The site on this target poses a mixed chemical problem: leucine, methionine and aromatic side chains offer a surface to bury, while arginines, histidines and exposed backbone nearby call for polar partners. A binder has to accommodate both on one face. The target is a transglycosylase-like protein with an SLT domain from Pseudorhodoferax soli, and the sequence may represent just one domain.

Target sequence: MYGIALQESQLTIGRTALPYPWTLNVGGRPERHRDAQAARAALRRYLRAGLTNVDCGPMQVNWRWHQDRLQTVERALDPYINLDVGAQLLADLRRTHGDWRLAIQLYHAGNLNTAERRGRAQRYLASVERRLQRHGHTLAAAIAEQSDGPGARRV

The starting design is a helical minibinder of 88 residues: MSITNLYLILYLDQLVEEAEPGSPEVIKAAKKFKKRIEEAGGDEEILRAAEEFVEALRRVRKKSEMKRTAEEFIRRYIEYEKRRARRR

All structures and binding effects here are computed, not measured. Each variant is made from, and compared with, the best design so far, called the parent.

## Variant 1: position 13

The replacement is D to P at position 13, in the binder's first helix. The aspartate forms salt bridges with target R131 and R134 and a hydrogen bond with H135. Predicted affinity falls sharply, and the model cannot place the binder reliably. Proline removes both the charge and a backbone NH that the helix needs, so lost pairing and helix distortion may each contribute.

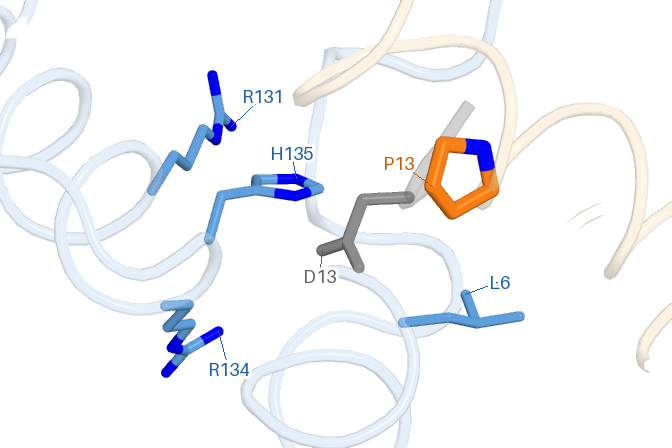
D to P at position 13 near target R131, R134 and H135, with the old side chain gray, the new one orange and target residues blue. These views use one predicted model apiece and draw its polar contacts as dashes; the text goes by what most predictions agree on, which may be fewer bonds.

## Variant 2: position 74

This variant changes I to S at position 74, in the fourth helix, where the isoleucine rests against target H135. Predicted binding is greatly reduced. Again no dependable bound arrangement emerges. A small polar serine probably cannot cover the histidine ring as isoleucine does, and it may also weaken the binder's own helical packing.

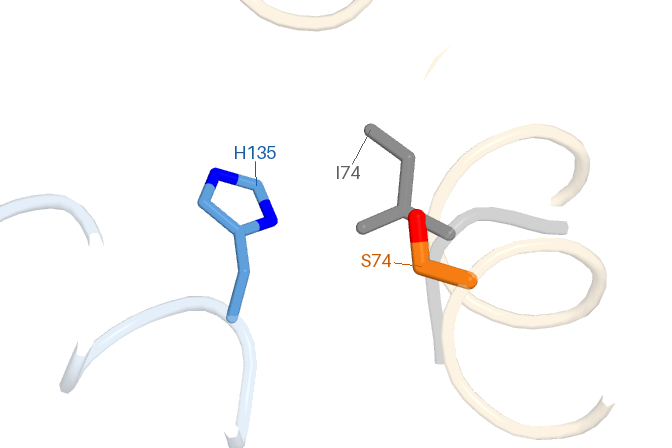
I to S at position 74, shown with target H135.

## Variant 3: position 7

The replacement is Y to W at position 7, in the first helix. The tyrosine lies against target L18, M59 and L90 and hydrogen bonds to Y124. Predicted binding is essentially unchanged. Tryptophan keeps the nonpolar contacts and also reaches target L83, I104 and V128, but gives up the hydrogen bond. The extra burial may roughly offset that loss. The starting design remains the parent.

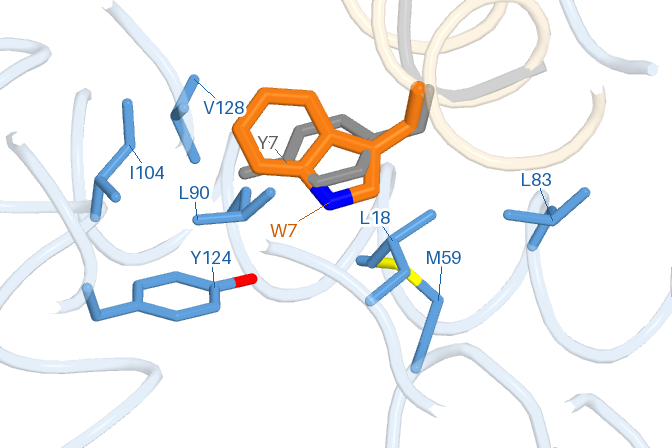
Y to W at position 7 among target L18, M59, L83, L90, I104, Y124 and V128.

## Variant 4: positions 14 and 32

Two replacements come together: Q to S at position 14 and K to Y at position 32. The glutamine, in the first helix, touches target T16 and hydrogen bonds to R131; the lysine, in the second, lies against target Y80. Predicted affinity rises substantially, and this variant becomes the parent.

Serine sits against target T16 and L18 and hydrogen bonds to the backbone of A17 and L18, while the new tyrosine keeps the contact with Y80. Binder I3, L10 and Y11 gain contacts with target L90, A17 and L18, respectively, although binder Y7 loses its hydrogen bond and L10 leaves target R131. A short hydroxyl side chain may let the helix settle against the target loop, and an aromatic ring may suit Y80, but neither replacement is tested alone.

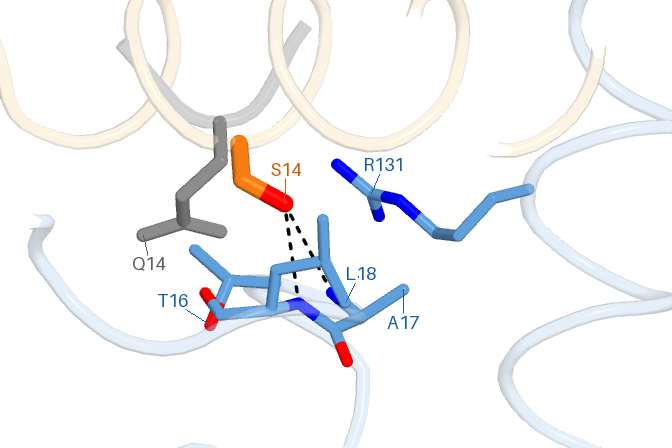
Q to S at position 14, shown with target T16, A17, L18 and R131.

## Variant 5: positions 13 and 29

Here the replacements are D to E at position 13 and A to L at position 29, in the second helix. In this parent the aspartate pairs with target R131 and H135, and the alanine's backbone hydrogen bonds to target Y80. The combination is expected to hurt considerably.

Glutamate retains the aspartate's partners and adds a salt bridge to target R134. Leucine touches target Y80, but the backbone hydrogen bond disappears, as do contacts from binder L8 to Y80 and from binder M1 to target A142. The larger side chains may displace the binder, though this pair alone cannot show which is responsible.

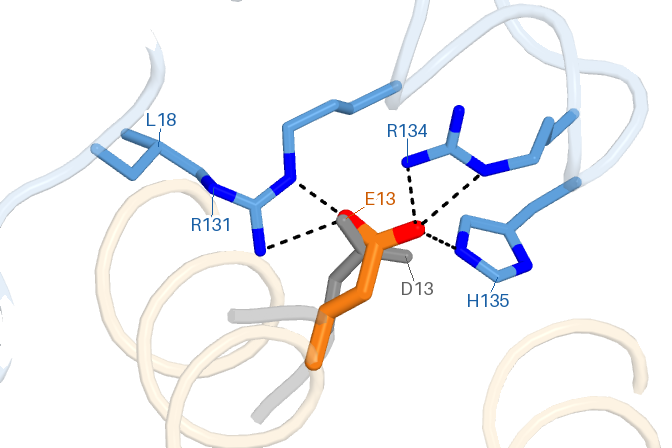
D to E at position 13, shown with target L18, R131, R134 and H135.

## Variant 6: position 3

The replacement is I to V at position 3, near the start of the first helix, where isoleucine meets target A87, L90 and W100. Predicted affinity decreases. Valine still touches L90 and W100 but no longer reaches A87, suggesting that this nonpolar patch needs the additional carbon to fill it.

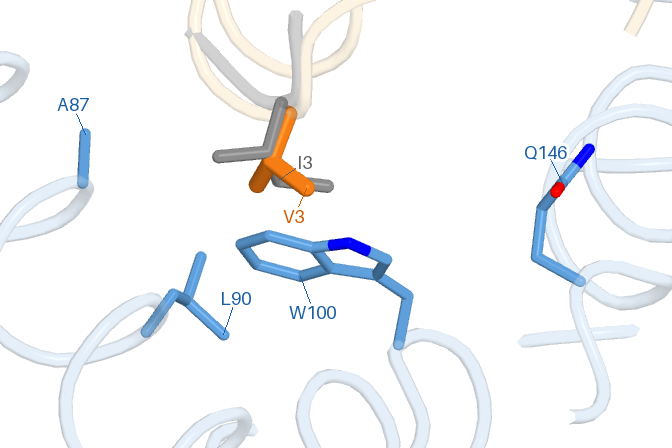
I to V at position 3 beside target A87, L90, W100 and Q146.

## Variant 7: positions 7 and 85

This variant combines Y to I at position 7 with A to R at position 85. The tyrosine contacts target L18, M59 and L90, and the alanine, in the fourth helix, touches target E145. By the model, it is much less likely to bind.

Isoleucine keeps M59 and L90 and adds L83 and A87, but loses the target's L18. Arginine touches E145 without forming a salt bridge. Since tryptophan is tolerated at position 7 in the starting design, the missing aromatic ring is a plausible cause, but the arginine could also be costly.

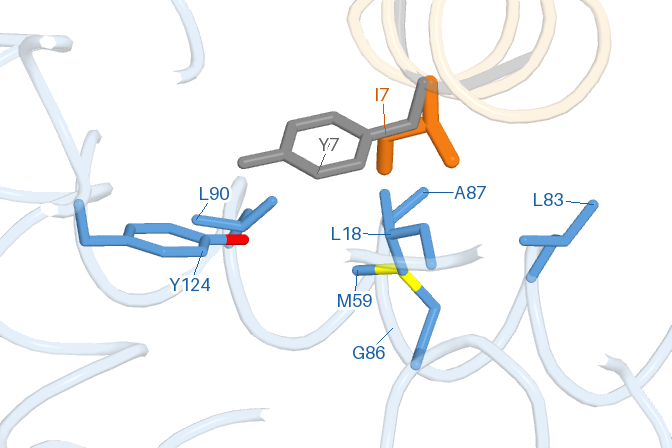
Y to I at position 7 among target L18, M59, L83, A87 and L90.

## Variant 8: position 13

Now D to E at position 13 is made alone, at the aspartate that pairs with target R131 and H135. Predicted binding is reduced. Glutamate keeps both interactions, yet binder M1, I3 and L10 lose contact with target A142, L90 and A17, respectively, while binder L10 and S14 engage R131. The longer acid may shift the helix from its preferred seat. The loss is milder than in variant 5, which suggests that leucine at position 29 carries a further cost there.

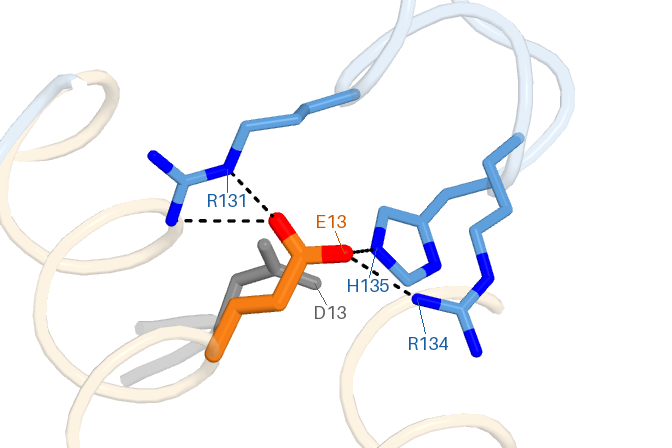
D to E at position 13 facing target R131, R134 and H135.

## Variant 9: position 13

The same aspartate, with its salt bridge to target R131 and hydrogen bond to H135, undergoes the replacement D to H at position 13. Predicted affinity falls steeply. Histidine preserves the hydrogen bond and touches R131, but the salt bridge is gone. Taken with proline and glutamate, this suggests that both negative charge and short reach matter here.

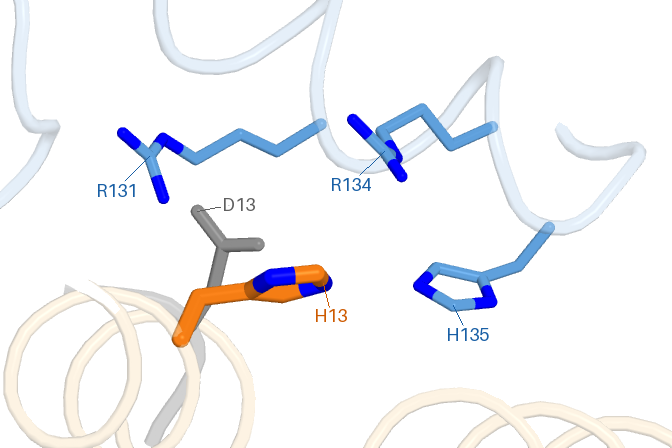
D to H at position 13 facing target R131, R134 and H135.

## Variant 10: positions 4 and 11

The replacements are T to V at position 4 and Y to F at position 11, both in the first helix. The threonine only grazes target D84 and A87, whereas the tyrosine nestles among target L18, P21, P58, P79, Y80 and L83. Predicted binding is strongly reduced.

Valine contacts A87, and phenylalanine keeps the tyrosine's neighbors except L18. Binder S14 also loses its hydrogen bond to the backbone of target A17. The tyrosine hydroxyl may help seat the helix against that loop, but its role cannot be separated from the effect of valine.

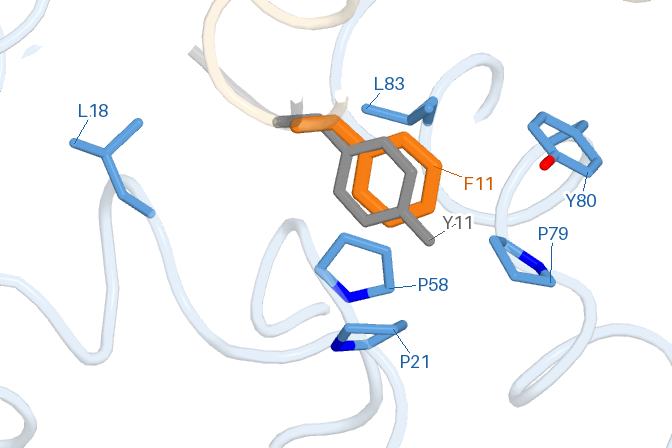
Y to F at position 11 among target L18, P21, P58, P79, Y80 and L83.

## Variant 11: position 10

This variant changes L to I at position 10, where the first helix meets target A17, L18 and V128. Predicted affinity decreases markedly. Isoleucine keeps V128 but trades A17 and L18 for P19 and R131, and binder S14 again loses its bond to target A17. The two side chains are isomers, so shape is the likely explanation: branching next to the backbone seems to fit this spot poorly.

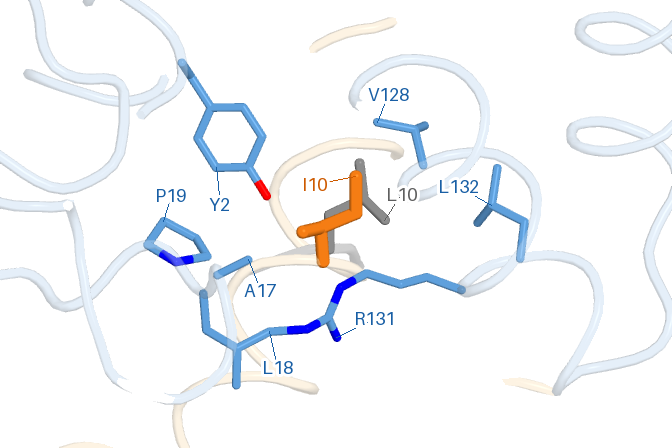
L to I at position 10 beside target A17, L18, P19, V128 and R131.

## Variant 12: positions 18 and 25

The replacements are E to D at position 18, in the first helix, and E to K at position 25, in the second. Binder E18 touches target T16 and forms a salt bridge with target R32; binder E25 lies against target W22. Together the changes are expected to hurt a great deal.

Aspartate keeps the salt bridge but loses T16, and lysine still touches W22. Elsewhere, binder D13 loses its hydrogen bond to target H135 and binder I3 leaves target L90. These modest shifts do not clearly explain so large a drop or assign it to either replacement.

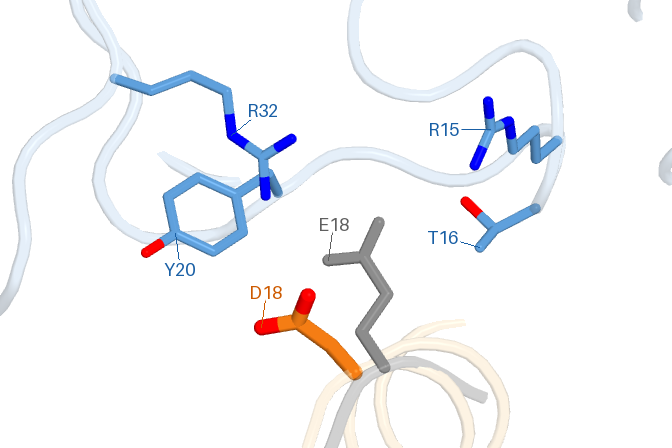
E to D at position 18 near target R15, T16, Y20 and R32.

## Variant 13: position 85

The replacement is A to W at position 85, where alanine touches target E145. The variant is less likely to bind, by the model. Tryptophan finds no additional partner, and although binder I3 gains a backbone hydrogen bond to target Q146, binder S14 loses its packing against target T16 and L18. Bulk at this edge may nudge the binder out of position, which would also fit the variant carrying arginine here.

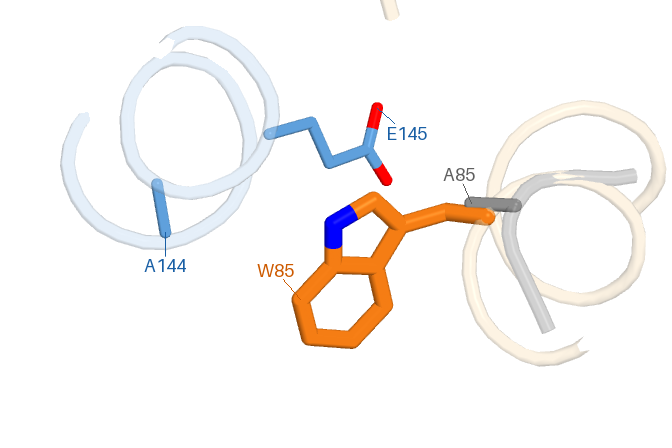
A to W at position 85 beside target A144 and E145.

## Variant 14: position 82

This variant makes the change K to V at position 82, in the fourth helix, where lysine has only glancing contact with target G136 and H137. Predicted affinity holds about level, and the parent stays. Valine just brushes H137, so this position probably contributes little with either side chain.

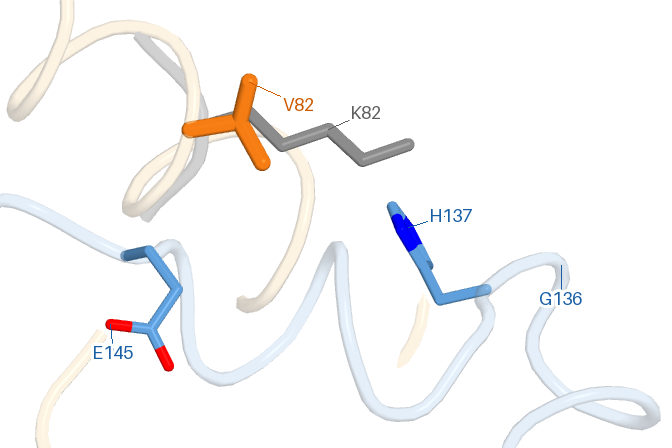
K to V at position 82 near target G136, H137 and E145.

## Variant 15: position 4

The replacement is T to Y at position 4, at the threonine that skims target D84 and A87. Predicted binding is improved, and this variant becomes the parent, retaining S14 and Y32. Tyrosine lies along target L83, D84 and A87 and hydrogen bonds to the backbone of Y80. Binder E71 gains contact with target H135, while binder M1 leaves target A142. The longer side chain probably helps by covering helical surface that threonine leaves largely unused.

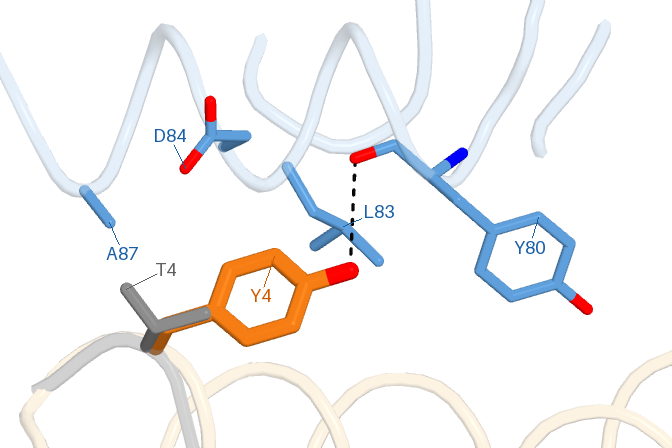
T to Y at position 4 alongside target Y80, L83, D84 and A87.

## Variant 16: position 36

Here the replacement is R to K at position 36, in the second helix, where arginine makes only marginal contact with target V155. Predicted binding is practically unchanged. Lysine has no persistent target partner, as suits a peripheral position. Binder Y4 loses its hydrogen bond to target Y80, hinting that this bond is dispensable. The parent is kept.

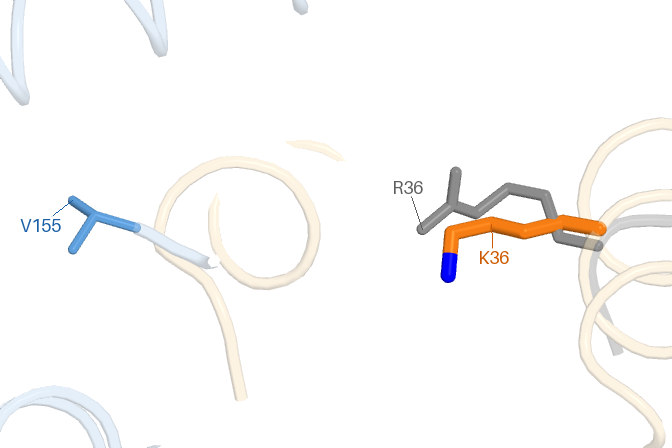
R to K at position 36, shown with target V155.

## Variant 17: position 4

The replacement is Y to K at position 4, at the tyrosine that covers target L83, D84 and A87 and bonds to the Y80 backbone. Predicted affinity stays about the same, so the parent keeps its tyrosine. Lysine loses Y80 and L83 but retains D84 and A87, forming a salt bridge with D84. Charge pairing may compensate for the lost ring, suggesting that reach matters more here than aromatic character.

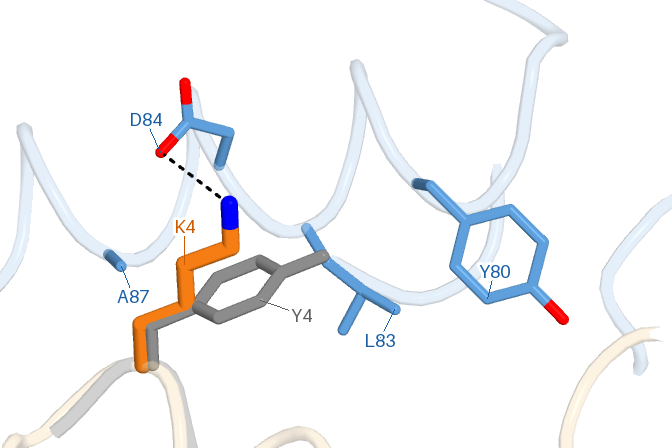
Y to K at position 4 alongside target Y80, L83, D84 and A87.

## Variant 18: positions 18 and 28

This variant pairs E to K at position 18 with K to S at position 28. The glutamate touches target T16 and forms a salt bridge with target R32; the lysine, in the second helix, scarcely reaches target Y80. Predicted binding shows no clear change, and neither replacement is carried forward.

The new lysine moves to target Y20, abandoning the salt bridge, while serine hydrogen bonds to Y80 through both its backbone and side chain. Either the salt bridge matters little or the new contacts make up for it.

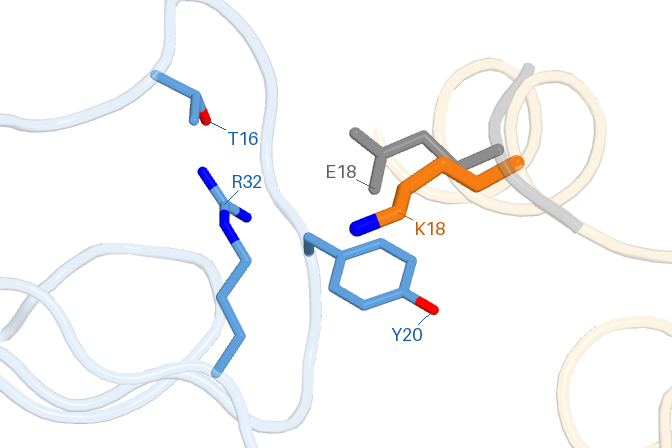
E to K at position 18 near target T16, Y20 and R32.

## The resulting design and its site

The best design overall is variant 15, carrying T to Y at position 4, Q to S at position 14 and K to Y at position 32. Its predicted binding is much improved over the start, and its interface is modelled with confidence.

Final sequence: MSIYNLYLILYLDSLVEEAEPGSPEVIKAAKYFKKRIEEAGGDEEILRAAEEFVEALRRVRKKSEMKRTAEEFIRRYIEYEKRRARRR

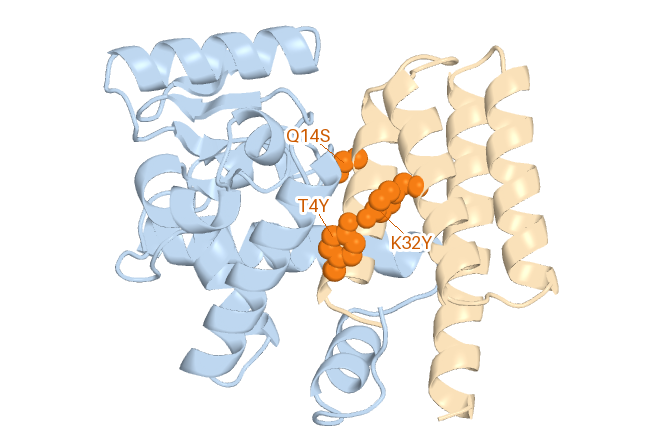
The whole final complex, with the target pale blue, the binder pale orange and side chains that differ from the start as orange spheres.

The predictions favor a first helix whose nonpolar face closely matches the target's shape. That means isoleucine at position 3 against target A87, L90 and W100, a large aromatic at 7 against L18, M59 and L90, and leucine at 10 against A17, L18 and V128. Tyrosine at 11, in the target's proline-rich pocket, is the cautious choice, though it is never varied alone. Position 4 benefits from a long side chain that reaches target D84 and A87, either tyrosine or lysine.

Around that face, they favor aspartate at 13 for target R131, R134 and H135, with isoleucine at 74 covering H135. Serine at 14 beside the target's loop backbone and tyrosine at 32 against target Y80 are supported as a pair. Binder positions 36 and 82 tolerate the replacements tried.

The predictions argue against lengthening or neutralizing the acid at 13, shortening the side chain at 3, using isoleucine at 10 or serine at 74, and adding bulk at 85 or, less certainly, at 29. At the center of this site, even replacements that look conservative are expected to hurt.